Researcher: The target is the YfcL protein from Marinomonas: MTLNFSERADQLTDQLRIIEHESHDSDELFYCAYILGLLGLHSSVEGDGSLTFDQYFYNELQATISAENLTEEDRAAINTLWKKVTT

The starting antibody Fv, numbered sequentially along each chain, is: VH: QVQLQQSGPRLVRPSQTLSLTCAISGDSITSERKLWSWIRQSPSRGLEWLGRTYYSSKWKNKYAVSVESRITVNPDTSRNQFTLQLNSVTPEDTALYYCARGDGGEGHRFAFQYWGQGTLVTVSS VL: QSALTQPASVSGSPGQSITISCTGTSSSIGIGKFVHWYQQHPDKAPKVLLYEASNRASGVSSRFSGSKSGNTASLTISGLQAEDQADYHCQSFINIRNIVFGGGTKLTVL

Modelled complex:
């Protein structure tokens, strides 16, 4: 059964908060907060059925991290965390 | 009670290095999830985060892009303190400098709970 | 230019309520959900009032409250008192290297 955009965003938020709670790495805490903030920004978007929320949000995440003044290490770490939370 | 006590010169000549020290009591510089930052305040730019040092399996640093070529923040675990060095200063670096402890954990999200008393540093000939 | 925009000043009379805004710009990410608020009295360091837009720090009066809508966070002080006269700063982050503060708002209690 496929979750709607808001339900999936809430699920991912809950999963990220679990990772954040268990983490002893301050950089991981920052990346959790980064994705959580971006999830909140996009959680009210309604899909038209052509993409899952994960596909939609991944595209928005890539656009955001490409436009920001981040290091390659930061971009890689954000993507690693996204893969961890979606699998 | 966590307290941050600052020390260092208040007058620095242009092109020299600004150096400040922040001594920590009531906490350890190696405390989990804690981030040891320098923040400055001026009338023209308000509050401006400069950078941090922190311990996470190893010592790490993050610096604001605006000063990254000139800044170093060093821990001193034996004295439970950390320092700011800002090289090649100009009058634009004149500001009130604070050290501060941030907390990366849930519920705090990099807010600065504890601040030093502030040091007004003037960069002038 | 600050990435977070606050009014330069606001004023109110004792007993009234006032609201201070903090708005992200189109060229910066007001990250939105993780805005913090600080109170700073003259010649003192800032003191955290609210975490994450609305969660009061320990010991902070319930007269202080906060909210967030869209790209704007709001700090509301009800029952205004003379000791509330101070500067108020919002804080957020754009990325791991960019922790940003608003320009600050001077509150005058008349």
């Amino acid at each position: 059964m496929t979750l709607n955009f808001s339900e999936r965003a809430d699920q991912l938020t809950d999963q990220l908060r679990i990772i954040e709670h268990e983490s002893h790495d301050s950089d991981e805490l920052f990346y959790c907060a980064y994705i959580l903030g971006l999830l909140g920004l996009h959680s009210s978007v309604e899909g038209d059925g052509s993409l899952t929320f994960d596909q939609y949000f991944y595209n928005e995440l890539q656009a955001t991290i490409s436009a920001e003044n981040l290091t390659e290490e930061d971009r890689a770490a954000i993507n690693t965390l996204w893969k961890k939370v979606t699998t | 009670q966590v307290q941050l006590q600052q020390s260092g010169p208040r007058l620095v000549r242009p092109s020299q290095t600004l150096s400040l020290t922040c001594a920590i009591s009531g906490d350890s510089i190696t405390s989990e999830r804690k981030l040891w930052s320098w923040i400055r305040q001026s009338p023209s730019r308000g509050l401006e985060w400069l950078g941090r040092t922190y311990y996470s399996s190893k010592w790490k640093n993050k610096y604001a892009v605006s000063v990254e070529s000139r800044i170093t923040v060093n821990p001193d675990t034996s004295r439970n303190q950390f320092t700011l060095q800002l090289n090649s200063v100009t009058p634009e670096d004149t500001a009130l400098y604070y050290c501060a402890r941030g907390d990366g954990g849930e519920g705090h999200r990099f807010a600065f709970q504890y601040w030093g008393q502030g040091t007004l540093v003037t960069v002038s000939s | 230019q600050s990435a977070l925009t606050q009014p330069a000043s606001v004023s109110g009379s004792p007993g009234q309520s006032i609201t201070i805004s903090c708005t992200g710009t189109s060229s910066s990410i007001g990250i939105g959900k993780f805005v913090h608020w600080y109170q700073q009295h003259p010649d003192k360091a800032p003191k955290v009032l609210l975490y994450e837009a609305s969660n009061r720090a320990s010991g902070v009066s319930s007269r202080f409250s906060g909210s967030k809508s869209g790209n704007t966070a709001s700090l509301t002080i009800s029952g205004l008192q003379a000791e509330d006269q101070a500067d108020y700063h919002c804080q957020s982050f754009i990325n791991i290297r960019n922790i940003v503060f608003g320009g600050g708002t001077k509150l005058t209690v008349l």

Modeller: Every structure and effect on binding here is a computer prediction, not a measurement.

Researcher: Does VL p.Ile96Val undermine what the starting design does well?

Modeller: No, it is predicted to build on it, and becomes the parent sequence. In CDR-L3, the shorter valine still touches target Phe30 and Tyr31 but leaves Asp27, whose charge may suit a hydrocarbon neighbour poorly. VL Asn95 gains a hydrogen bond to target Glu68.

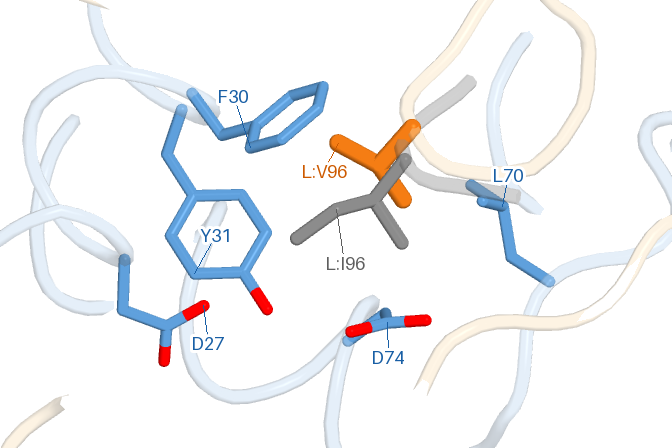
VL p.Ile96Val, old side chain gray and new orange, with target residues including Asp27, Phe30 and Tyr31 in blue. The close-ups each come from a single predicted structure, whose polar contacts are dashed; the text counts only contacts that most of the models share.

Researcher: What would you anticipate from VH p.Arg52His + VL p.Val96Leu + VL p.Arg97Lys?

Modeller: A decline in predicted binding. The histidine and leucine preserve their positions' aromatic contacts, but VL Arg97's hydrogen bond to the target's Asn69 backbone disappears, and the lysine only grazes target Thr71. No single replacement can be blamed from this mutant.

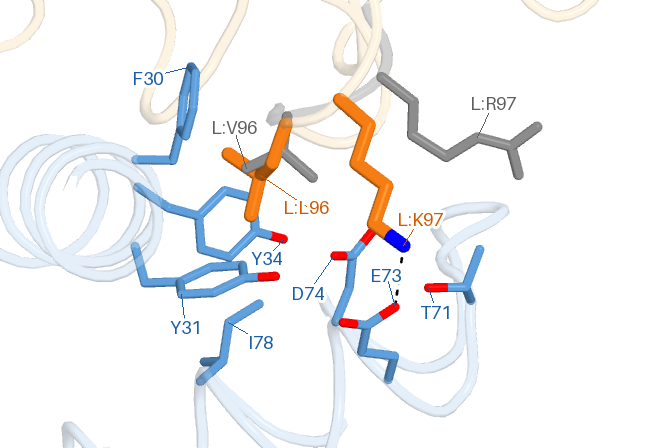
VL p.Val96Leu + VL p.Arg97Lys near target Phe30, Tyr31 and Thr71.

Researcher: How does binding shift, if at all, with VH p.Ser56Met + VH p.Gly104Leu + VH p.Glu106Asp?

Modeller: It is predicted to shift sharply downward. In the parent sequence, VH Ser56 and Glu106 hydrogen-bond to target Asp25 and His21 respectively, while VH Gly104 brushes target Leu29. Methionine lacks serine's hydroxyl, but the mutant cannot be placed reliably, so the cause is uncertain.

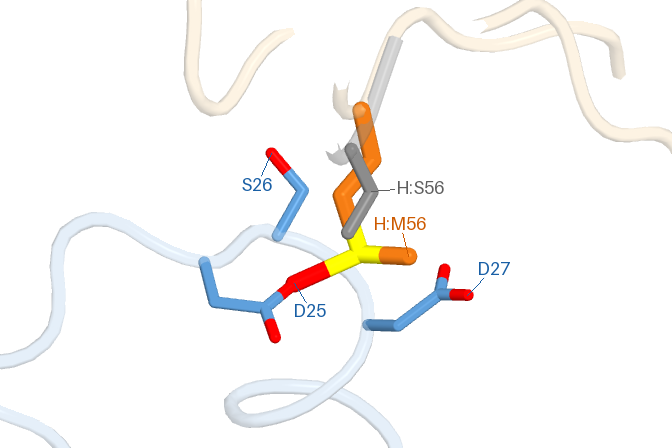
VH p.Ser56Met near target Asp25, Ser26 and Asp27.

Researcher: Is VH p.Gln113Glu favourable or unfavourable?

Modeller: Unfavourable, as modelled. Neither side chain at this CDR-H3 position holds a target contact. VH Arg33 loses its hydrogen bond to the target's Ser23 backbone, so any effect of the added charge is presumably indirect.

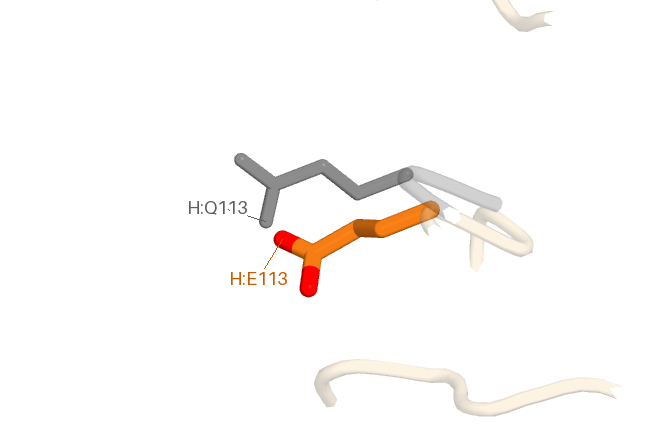
VH p.Gln113Glu, with no target residue close enough to draw.

Researcher: Does VH p.Arg109Glu + VL p.Ser26Met + VL p.Lys33Arg undermine the parent sequence?

Modeller: Yes, predicted binding suffers. VH Arg109's salt bridge with target Glu20 gives way to two neighbouring negative charges, a plausible penalty despite new packing against target Ala33. The CDR-L1 replacements also lose contact with target Leu41 and Gly37, so the cost may be shared.

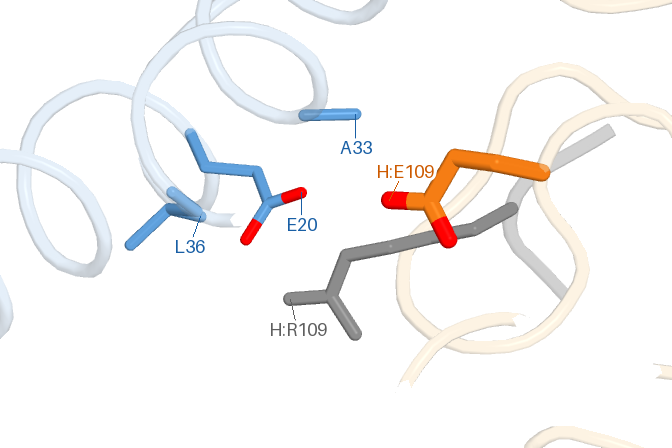
VH p.Arg109Glu near target Glu20, Ala33 and Leu36.

Researcher: What outcome would you expect with VL p.Ala53Asn + VL p.Val96Ile + VL p.Arg97Lys?

Modeller: A computed decline. VL position 53 has no stable contact either way. Isoleucine trades target Tyr31 for the acidic Asp27 and Asp74, probably poorer partners, and lysine again lacks arginine's bond to the target's Asn69 backbone.

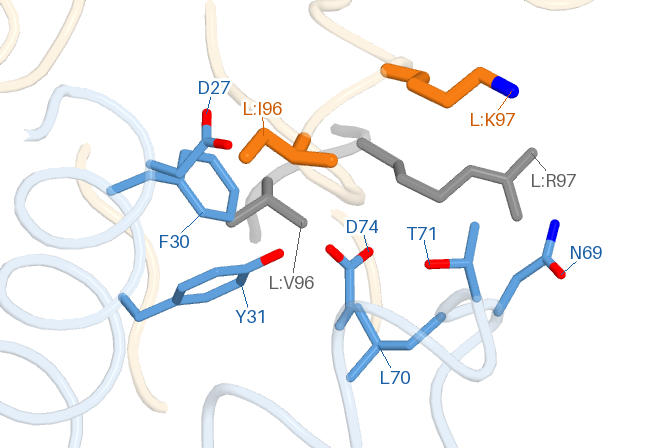
VL p.Val96Ile + VL p.Arg97Lys near target Asp27, Phe30, Asn69 and Asp74.

Researcher: Which way, if any, does binding move with VH p.Leu35Ala + VL p.Ile94Lys + VL p.Val96Gln?

Modeller: Upward in the prediction, making this the parent sequence. The smaller alanine in CDR-H1 still meets target Phe30. VL Lys94 rests against target Glu68, which isoleucine only skimmed, possibly helped by their opposite charges. VL Gln96 hydrogen-bonds to the target's Phe30 backbone and touches its Tyr31 and Asp74. This mutant alone cannot apportion the credit.

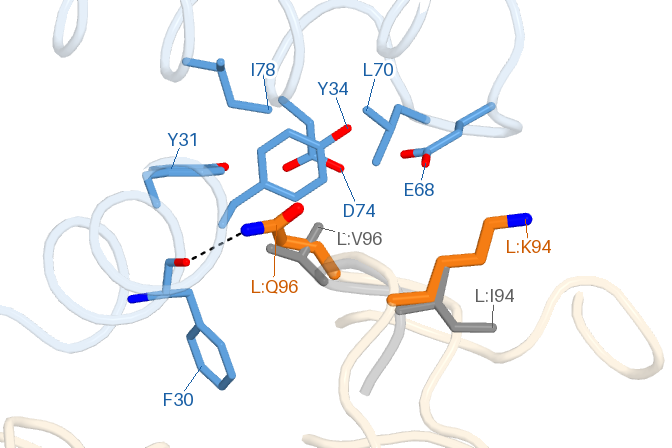
VL p.Ile94Lys + VL p.Val96Gln near target Phe30, Tyr31, Glu68 and Asp74.

Researcher: State whether VL p.Gln96Thr is favourable or unfavourable.

Modeller: Unfavourable, by prediction. Threonine keeps target Tyr31 and hydrogen-bonds to target Asp74, but loses the bond to the target's Phe30 backbone, perhaps for lack of reach. VH Ala35 also parts from that phenylalanine.

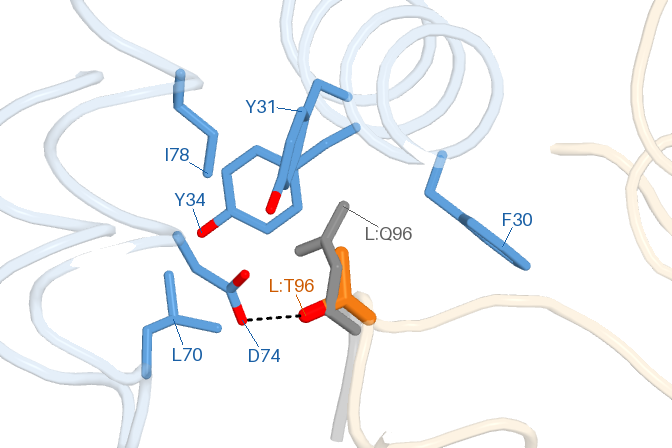
VL p.Gln96Thr near target Phe30, Tyr31 and Asp74.

Researcher: Does VH p.Ala35Pro undermine the existing fit?

Modeller: Yes, predicted binding falls steeply. Proline leaves target Phe30 and only brushes target Ser26. The binder shifts, losing hydrogen bonds from VH Arg33 and Lys34, and new salt bridges elsewhere do not compensate. Proline's rigid backbone may distort CDR-H1.

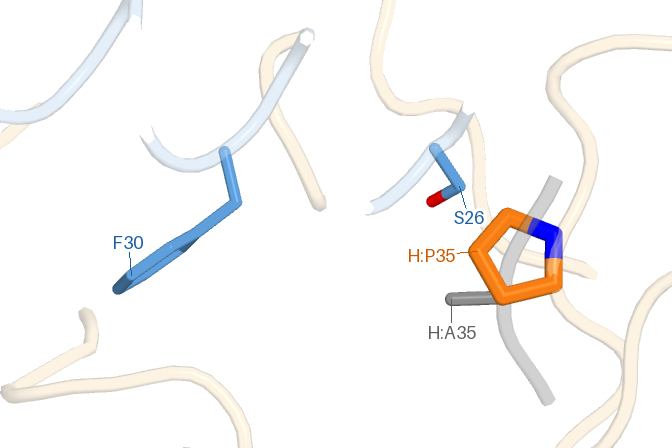
VH p.Ala35Pro near target Ser26 and Phe30.

Researcher: What would you anticipate from VL p.Gln96Val?

Modeller: A predicted improvement, carried forward as the parent sequence. Valine gives up glutamine's hydrogen bond and nestles against target Phe30 and Tyr31, while VL Arg97 gains contact with target Leu70. Those rings seem to prefer a compact nonpolar neighbour. The earlier triple mutant's gain therefore probably comes from VH Ala35, VL Lys94 or both.

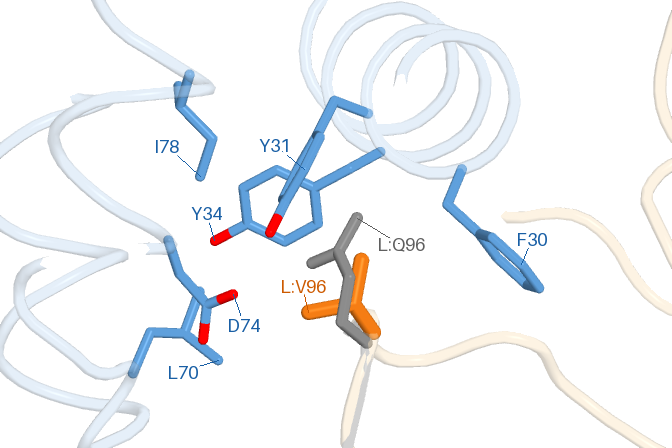
VL p.Gln96Val near target Phe30, Tyr31 and Leu70.

Researcher: How does binding shift, if at all, with VH p.Ala35Trp?

Modeller: Far downward, as computed. Tryptophan touches target Ser26 and Phe30, but VH Tyr54 loses that phenylalanine and VH Arg33 loses target His24. The bulky ring probably crowds out its neighbours' contacts.

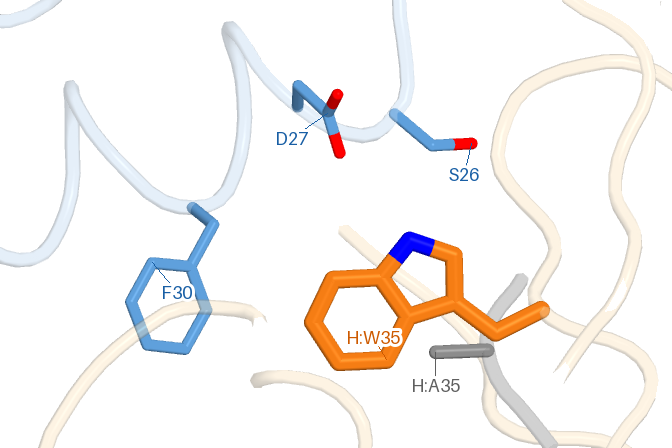
VH p.Ala35Trp near target Ser26, Asp27 and Phe30.

Researcher: Is VH p.Glu32Asp + VH p.Ala35Arg + VL p.Phe93Leu favourable or unfavourable?

Modeller: Strongly unfavourable in the prediction. Aspartate adds a hydrogen bond to target His24, but arginine loses alanine's contact with target Phe30. Where VL Phe93 spans target Phe30, Ala33 and Tyr34, leucine reaches only Phe30. Lost packing is a likely cause, though the replacements' shares are unresolved.

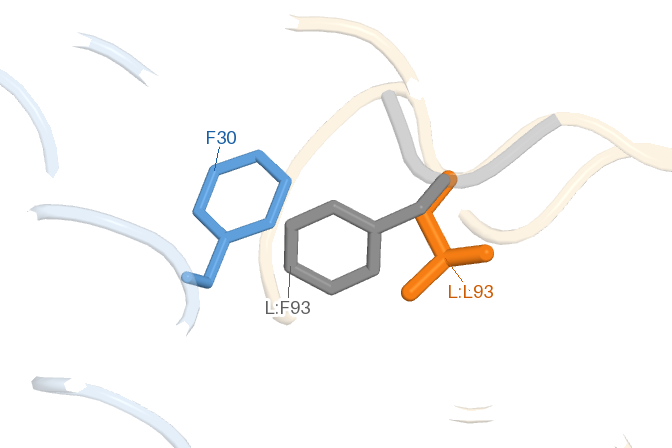
VL p.Phe93Leu near target Phe30, with the old binder overlaid on the new pose.

Researcher: Does VH p.Gln113Glu undermine the current parent sequence?

Modeller: No, it is predicted to keep pace, though glutamine stays. Again neither residue engages the target steadily, and the earlier penalty seems to depend on the surrounding sequence.

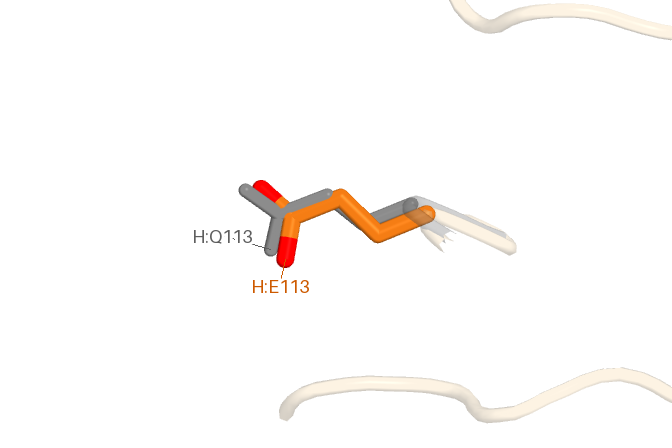
VH p.Gln113Glu, with no target residue within drawing range.

Researcher: What would you expect from VL p.Arg97Lys alone?

Modeller: A decline in modelled binding. Both side chains are positive and lie against target Leu70, so the contacts do not explain it. This replacement may also contribute to the declines of the two triple mutants containing it.

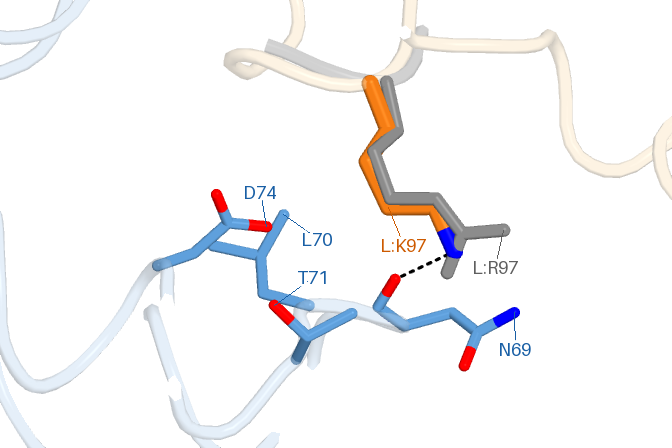
VL p.Arg97Lys near target Asn69, Leu70 and Thr71.

Researcher: Which way, if any, does binding move with VH p.Arg33Tyr?

Modeller: Sharply downward, by prediction. Tyrosine retains most of arginine's contacts and adds a hydrogen bond to target His24, but loses the one to the target's Glu20 backbone. VH Lys34's backbone bond to target Ser26 also goes. Arginine, with several hydrogen-bond donors, may better suit the carbonyls near this helix end.

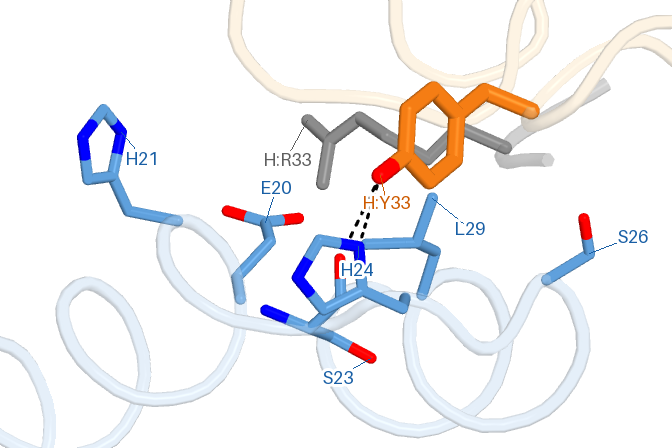
VH p.Arg33Tyr near target Glu20, Ser23, His24 and Ser26.

Researcher: Which design ranks highest overall?

Modeller: VH p.Leu35Ala + VL p.Ile94Lys + VL p.Ile96Val, with a confidently modelled interface and far better predicted binding than the start: VH: QVQLQQSGPRLVRPSQTLSLTCAISGDSITSERKAWSWIRQSPSRGLEWLGRTYYSSKWKNKYAVSVESRITVNPDTSRNQFTLQLNSVTPEDTALYYCARGDGGEGHRFAFQYWGQGTLVTVSS VL: QSALTQPASVSGSPGQSITISCTGTSSSIGIGKFVHWYQQHPDKAPKVLLYEASNRASGVSSRFSGSKSGNTASLTISGLQAEDQADYHCQSFKNVRNIVFGGGTKLTVL

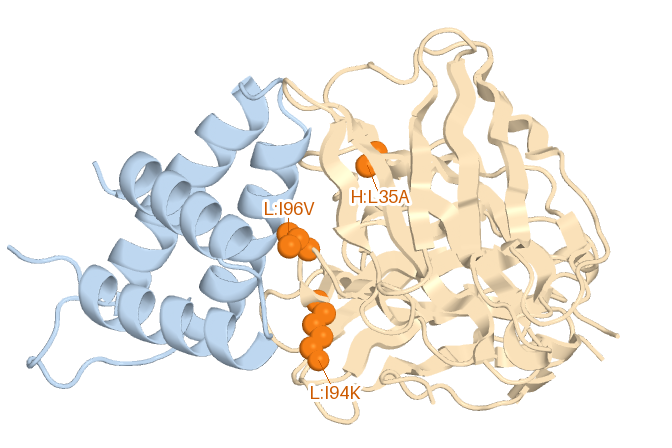
The final complex, target pale blue and binder pale orange, with side chains that differ from the start as orange spheres.

Researcher: What does this target want from a binder?

Modeller: The predictions favour close packing around target Phe30: a small alanine at VH 35, a compact nonpolar valine at VL 96, and the aromatic VH Tyr54, VH Phe110 and VL Phe93. Around that core, they favour arginine at VH 33 for backbone hydrogen bonds, and arginine over lysine at VL 97. The positive VH Lys60, Lys62 and Arg109 pair with target Asp27, Asp74 and Glu20 respectively. VL Lys94 is retained, though its own contribution is unresolved.

They disfavour proline or tryptophan at VH 35, tyrosine at VH 33, and larger or polar substitutes for VL Val96. Arginine at VH 35, an acid at VH 109 and losing the ring at VL 93 also look risky, but only on evidence from combined replacements.